# Side-chain swaps in a minibinder against an IS200/IS605 family transposase

A tyrosine on a helix, next to a cluster of histidines, marks the site addressed on this bacterial IS200/IS605 family transposase. The binder is a 67-residue miniprotein that meets the site with two helices.

Target sequence: MSYWRLHYHLIWSTSERQPTLTPEREKIFYGVLYQKAKELGLTIHAAGNTEDHVHVVLSVPPTRAIADCVRHIKGASAYAINQMPESDGPFKWQEGYGALTIGERSLPAVMKYATHQKEHHQQNSTLNIYEKTNED

Starting binder sequence: SEEIREKIEDLRAHIAEFDRYIEQLEAALAAVDPSDPQADIIKLMYHEYLEMRQWMRADLRAALAAQ

Predicted complex (target, then binder):
């Protein structure tokens, strides 16, 4: 048995950052996330979301490609969401994802940040953060 | 005190780790076509890491003031 500690912070968004990840859709997403993590042998350390993006902090065995893990989770969750009799229109994830390897020291901070996503983004919108003026 | 000094050292090491994450994200942003959908996702990640580092810097300032 090999020893490994491979931690990642994953981010992806709804199509065009549209606020389509409603509370009902969240419940479906998290159900799929944890089911797929079990099937793929992943360890979910933390996950959180807003209406337009998700964070997943996880450990991935070296025998699994990150891209495949994300593809399975995004594909299965979008499919499950779209099986709902919902009047909000079809649900789509934006193509692509962000991934960063996380060192052991950073893991608790990243986990905490991921789980408090709605709180953090609410604060940023009320503080009028400067990043808005630096984007062209 | 020795305990405050140790906390300061830990915060500096943690911030340095985040400096490296942010440097990688900045390099990714510089390399990506702005019209590529990946650009928005990389920007999102970059700003989240800036925010986390900002909180750590605030903690460091508080520890330095208590020194």
């Amino acid at each position: 048995m090999s020893y490994w500690r491979l931690h990642y912070h994953l981010i992806w968004s709804t199509s065009e950052r549209q606020p389509t990840l409603t509370p009902e859709r969240e419940k479906i997403f998290y159900g799929v996330l944890y089911q797929k993590a079990k099937e793929l042998g992943l360890t979910i350390h933390a996950a959180g979301n807003t209406e337009d993006h998700v964070h997943v902090v996880l450990s991935v065995p070296p025998t699994r490609a990150i891209a495949d893990c994300v593809r399975h989770i995004k594909g299965a969750s979008a499919y499950a969401i779209n099986q709902m009799p919902e009047s909000d229109g079809p649900f789509k994830w934006q193509e692509g994802y962000g991934a960063l390897t996380i060192g052991e020291r950073s893991l608790p901070a990243v986990m905490k940040y991921a789980t408090h996503q709605k709180e953090h983004h609410q604060q940023n919108s009320t503080l009028n953060i400067y990043e808005k003026t630096n984007e062209d | 005190s020795e305990e405050i000094r140790e906390k300061i050292e830990d915060l500096r090491a943690h911030i340095a780790e985040f400096d490296r994450y942010i440097e990688q994200l900045e390099a990714a942003l510089a390399a990506v076509d702005p019209s590529d959908p990946q650009a928005d996702i990389i920007k999102l990640m970059y700003h989240e890491y800036l925010e986390m580092r900002q909180w750590m810097r605030a903690d460091l300032r508080a520890a330095l003031a208590a020194q």

The binder's second helix runs past that tyrosine, Tyr113, and across the target's strands, while its first helix lies against target Arg105 and Ser106. Structures and outcomes alike are computed, with a prediction rather than an assay settling each comparison.

## 1. Positions 24 and 41

This variant puts methionine in place of Gln24, which grazes target Leu100, and lysine in place of Ile41, which rests on the target loop at Gly96 and Tyr97. The result is a large predicted loss, and the starting binder remains the working design. No reliable bound arrangement emerges. Burying a charge against the loop may be costly, but the two swaps cannot be separated.

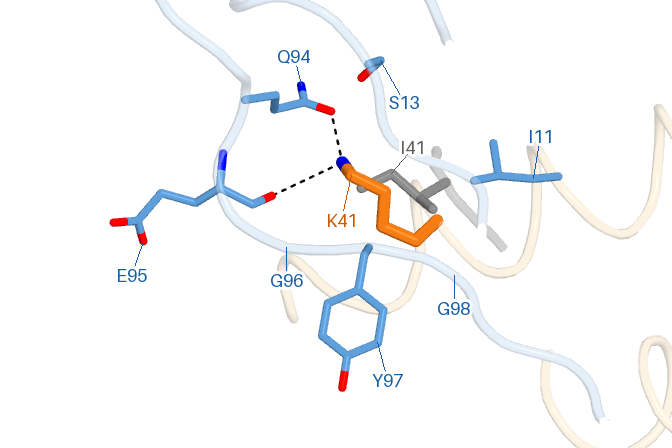
Lysine (orange) in place of Ile41 (gray), with target residues in blue, including Ile11, Gly96 and Tyr97. Dashes in these pictures mark polar contacts in a single prediction; the text follows the consensus of the predictions, so the two can differ.

## 2. Position 14

The first helix takes glutamine in place of His14, which lies against target Arg105 and Ser106. The swap is predicted to improve binding and enters the working design. Gln14 touches only Arg105; a flexible, neutral amide may suit that arginine better than a rigid ring does.

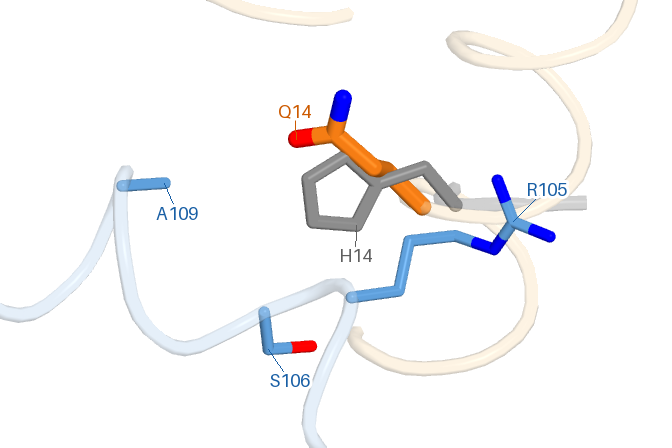
Glutamine in place of His14, with target Arg105, Ser106 and Ala109.

## 3. Position 61

Serine goes in place of Arg61, a second-helix residue with no lasting target contact. Predicted binding is essentially unchanged, so arginine stays. Serine also remains clear of the target, and a new contact between binder Tyr49 and target Val110 brings no evident benefit.

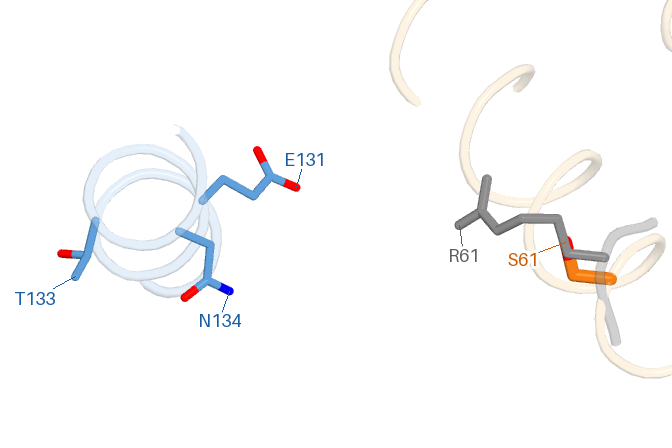
Serine in place of Arg61, with target Glu131, Thr133 and Asn134.

## 4. Position 54

The second helix carries methionine in place of Gln54, which brushes target Glu131. The predicted effect is neutral, and the swap is set aside. Methionine only skims target Asn128, probably burying too little surface to matter.

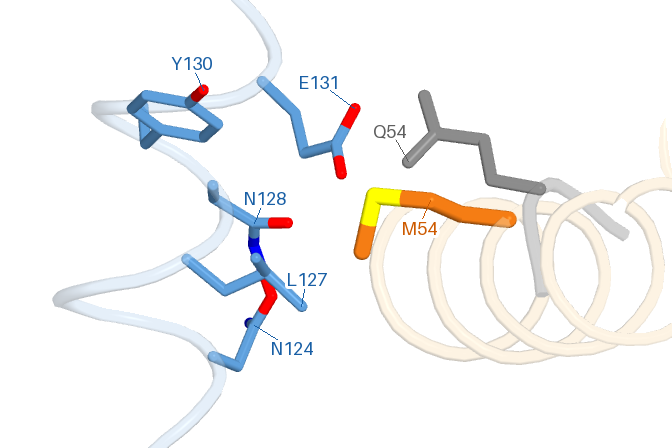
Methionine in place of Gln54, with target Asn128, Tyr130 and Glu131.

## 5. Position 61

Glutamate in place of Arg61 reverses the charge of a residue that lacks a target partner. There is no appreciable predicted change, and the working design stands. Glutamate finds no partner either, which suggests that the position lies outside the interface.

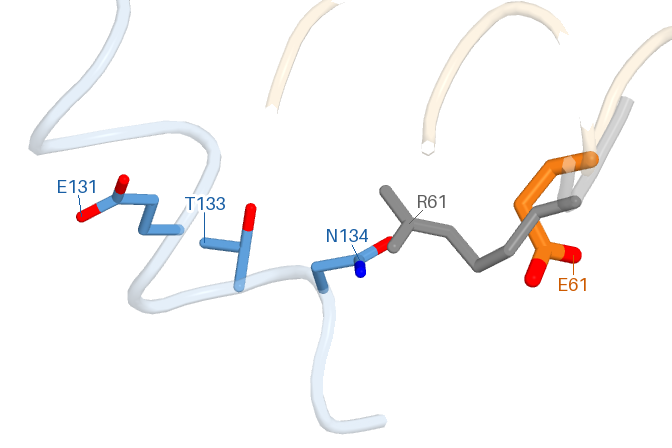
Glutamate in place of Arg61, with target Glu131, Thr133 and Asn134.

## 6. Position 51

Aspartate in place of Glu51 shortens a side chain that hydrogen-bonds to target Tyr113 and Asn124. Predicted binding holds level, and glutamate is retained. Asp51 gives up Asn124 but bonds to Tyr113 and leans against it, which may be sufficient.

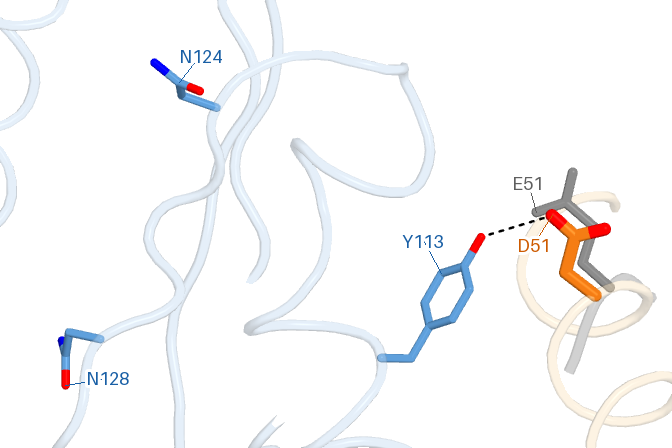
Aspartate in place of Glu51, with target Tyr113, Asn124 and Asn128.

## 7. Position 57

Here the binder has isoleucine in place of Arg57, which forms a salt bridge with target Asp136. Neither gain nor loss is predicted, so the swap is not adopted. Isoleucine makes no persistent contact, implying that this peripheral ion pair contributes little.

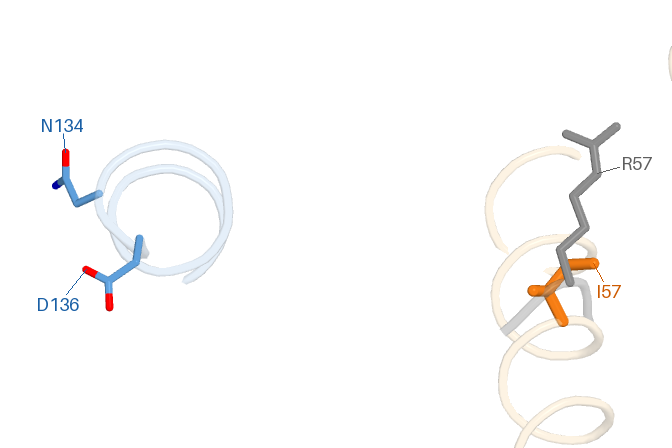
Isoleucine in place of Arg57, with target Asn134 and Asp136.

## 8. Position 54

Glutamate in place of Gln54 puts an acid where the amide lightly touches target Glu131. Binding is predicted to stay about the same, and glutamine remains. Glu54 has no settled target contact and probably faces solvent.

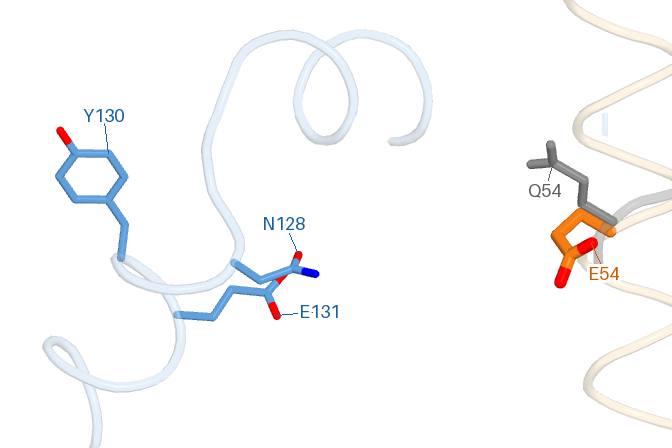
Glutamate in place of Gln54, with target Asn128, Tyr130 and Glu131.

## 9. Position 49

This variant has phenylalanine in place of Tyr49, which hydrogen-bonds to target His9 and sits against His9 and Leu100. The swap is predicted to impair binding, so tyrosine stays. Phenylalanine still covers both strand residues and reaches target Ile102, but it lacks the hydroxyl for the hydrogen bond. That missing bond is the likely cause, although contacts along the binder's first helix also shift.

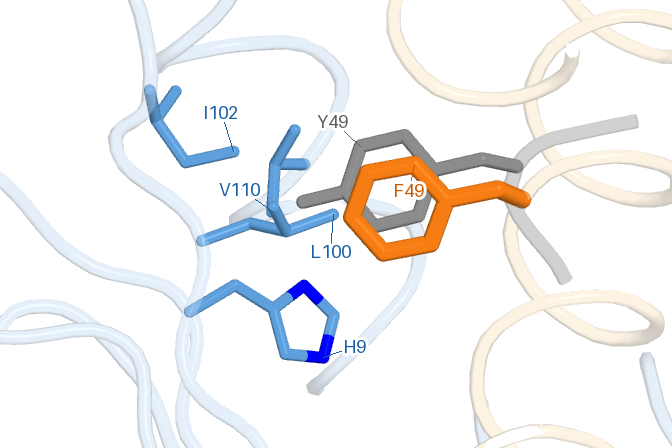
Phenylalanine in place of Tyr49, with target His9, Leu100 and Ile102.

## 10. Position 48

Serine goes in place of Glu48, which hydrogen-bonds to target His53 and His55 and presses against His55 and Tyr113. The predicted effect is positive, and serine joins the working design. Ser48 no longer reaches the histidines, but it touches Tyr113 and hydrogen-bonds to it. Stripping water from a carboxylate in this confined space may cost more than its bonds repay.

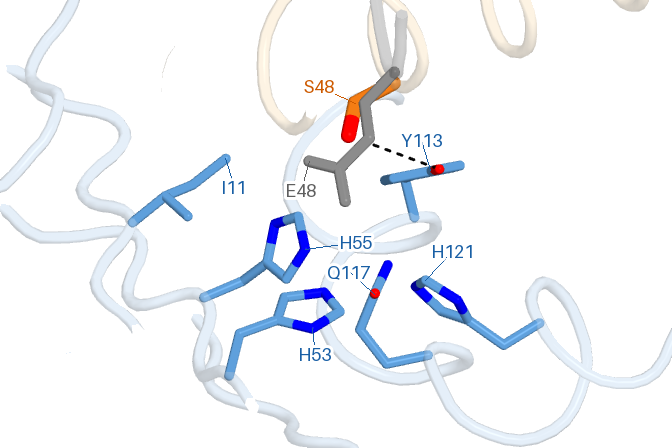
Serine in place of Glu48, with target His53, His55 and Tyr113.

## 11. Position 54

Lysine in place of Gln54 brings a positive charge to the glancing contact with target Glu131. The predicted effect is negligible, and the swap is left out. Lys54 forms a salt bridge with target Glu135, while binder Glu17 loses its bridge to target Arg105. These changes may cancel, or such exposed pairs may simply be worth little.

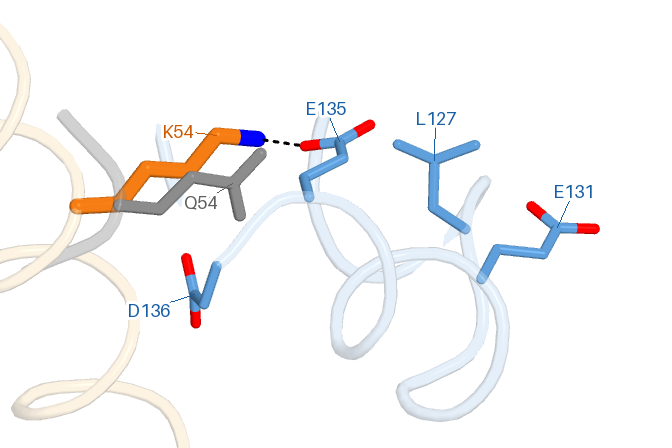
Lysine in place of Gln54, with target Glu131, Glu135 and Asp136.

## 12. Positions 14 and 25

The first helix receives phenylalanine in place of Gln14, which contacts target Arg105, and phenylalanine in place of Leu25, which just reaches target Leu100. Together they are predicted to diminish binding, and neither is kept. Phe14 lies on Arg105 and Ser106, and Phe25 on Leu100, but binder Ala13 and Glu17 lose contact with Arg105. The added bulk may disturb how the helix sits, though neither swap is tested alone.

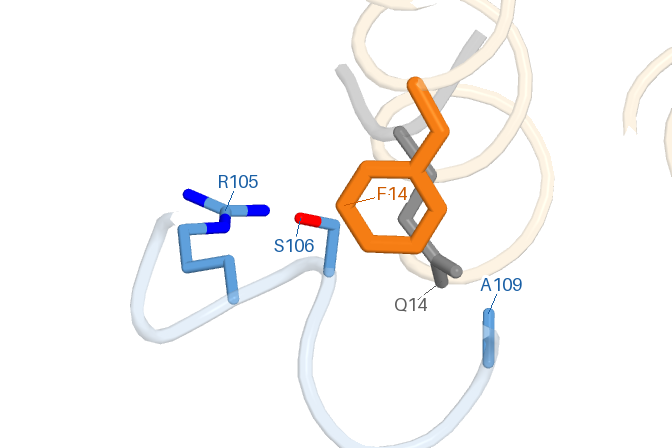
Phenylalanine in place of Gln14, with target Arg105, Ser106 and Ala109.

## 13. Positions 18 and 56

The binder receives methionine in place of Phe18, which rests on target Ser106, and leucine in place of Met56, which grazes target Ala109. The pair is predicted to boost binding, and both enter the working design. Met18 only brushes target Ser106, Ala109 and Val110, and Leu56 has no stable target contact. Elsewhere, binder Asp40 now meets target Arg17, and binder Trp55 meets target Lys112. The helices may settle differently, but the local contacts do not explain the gain, and neither swap can be credited alone.

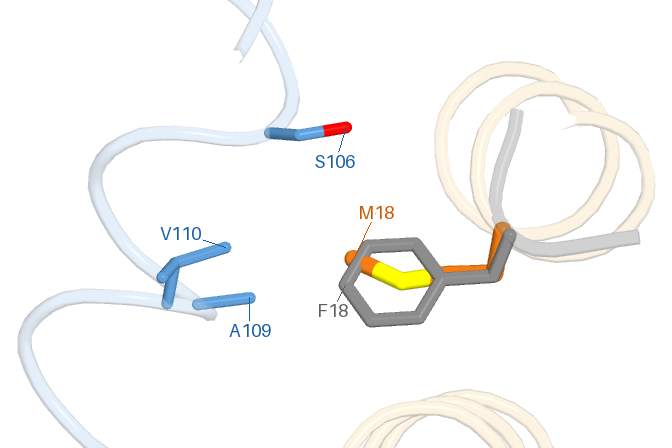
Methionine in place of Phe18, with target Ser106, Ala109 and Val110.

## 14. Position 48

Glutamate returns in place of Ser48, which sits against target Tyr113. A predicted loss follows, and serine is retained. Glu48 hydrogen-bonds to target His53, Tyr113 and His121, yet binder Asp40 parts from target Arg17, and binder Tyr21 from target Leu100. As in variant 10, a long, charged side chain seems to fit poorly here despite its bonds.

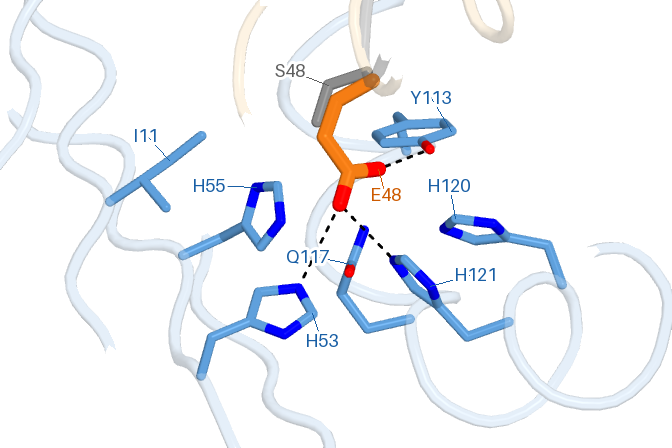
Glutamate in place of Ser48, with target His53, His55, Tyr113 and His121.

## 15. Position 51

Serine goes in place of Glu51, which touches target Tyr113 and hydrogen-bonds to it. Predicted binding scarcely moves, leaving the working design as it is. Ser51 stays against Tyr113 and bonds to target His120, so one polar partner apparently substitutes for another.

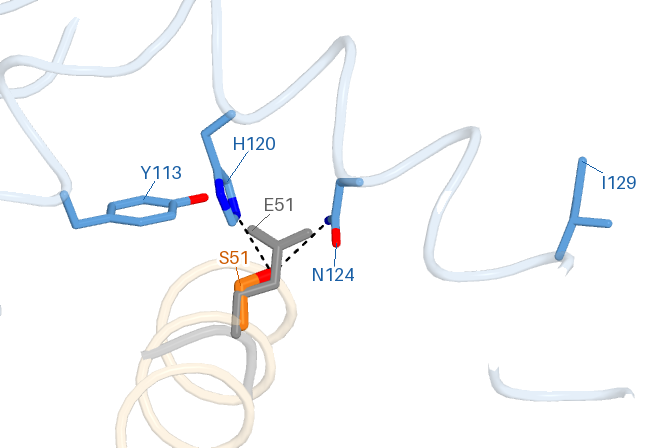
Serine in place of Glu51, with target Tyr113, His120 and Asn124.

## 16. Position 61

Lysine in place of Arg61 preserves the charge of a residue that does not engage the target. The predicted effect is neutral, and arginine stays. Like serine and glutamate, lysine makes no sustained contact, which probably explains the tolerance.

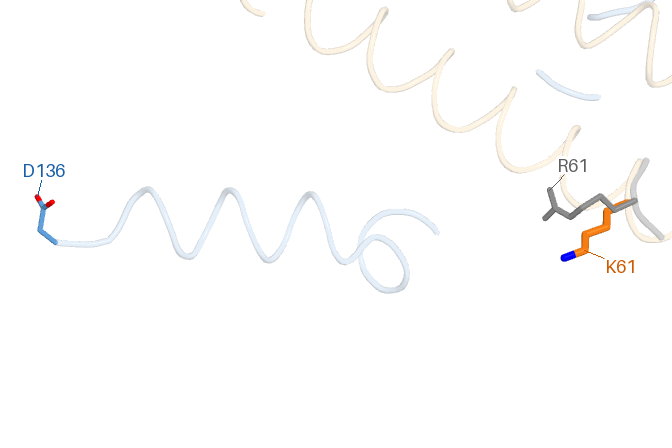
Lysine in place of Arg61, with target Asp136.

## 17. Position 14

This variant has tyrosine in place of Gln14, which lies against target Arg105. The predicted effect is negative, so glutamine is kept. Tyr14 contacts target Arg105 and Ala109, while binder Glu17 loses its packing against Arg105 and a hydrogen bond to target Ser106. Together with the histidine and phenylalanine results, this suggests that a ring crowds this spot.

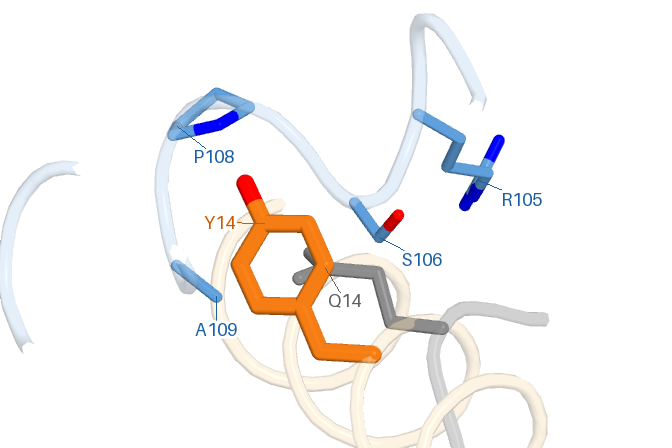
Tyrosine in place of Gln14, with target Arg105, Ser106 and Ala109.

## The resulting design

The best design overall is variant 13, which carries Gln14, Met18, Ser48 and Leu56 and shows a large predicted gain over the start.

Final binder sequence: SEEIREKIEDLRAQIAEMDRYIEQLEAALAAVDPSDPQADIIKLMYHSYLEMRQWLRADLRAALAAQ

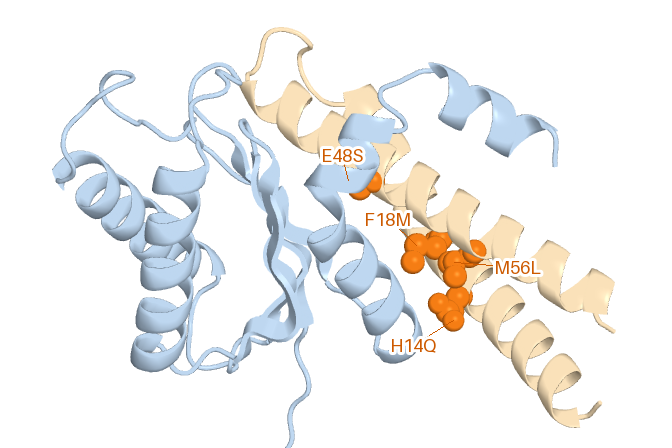
The final complex, with the target pale blue, the binder pale orange and the side chains that differ from the start as orange spheres.

## What this target wants from a binder

The predictions favor a largely hydrophobic core. Binder Leu44, Met45 and Tyr49 cover the target's strands around His9, Ile11 and Leu100, joined at Leu100 by binder Tyr21. Binder Ile41 rests on target Tyr97, and binder Met52 and Trp55 flank target Tyr113. Of these core positions, only 49 is tested alone, and it favors a ring with a hydroxyl for target His9.

Around the core, the predictions prefer small, neutral serine at binder position 48 and glutamine at 14, where nearby Asp10 and Glu17 pair with target Arg105. Met18 and Leu56 are favored as a pair. Position 51 accepts several polar side chains, and the swaps at 54, 57 and 61 make little difference.

The predictions argue against aromatic rings at 14, glutamate at 48, phenylalanine at 49, and lysine at 41 combined with methionine at 24. An added hydrogen bond or salt bridge does not by itself ensure a predicted gain.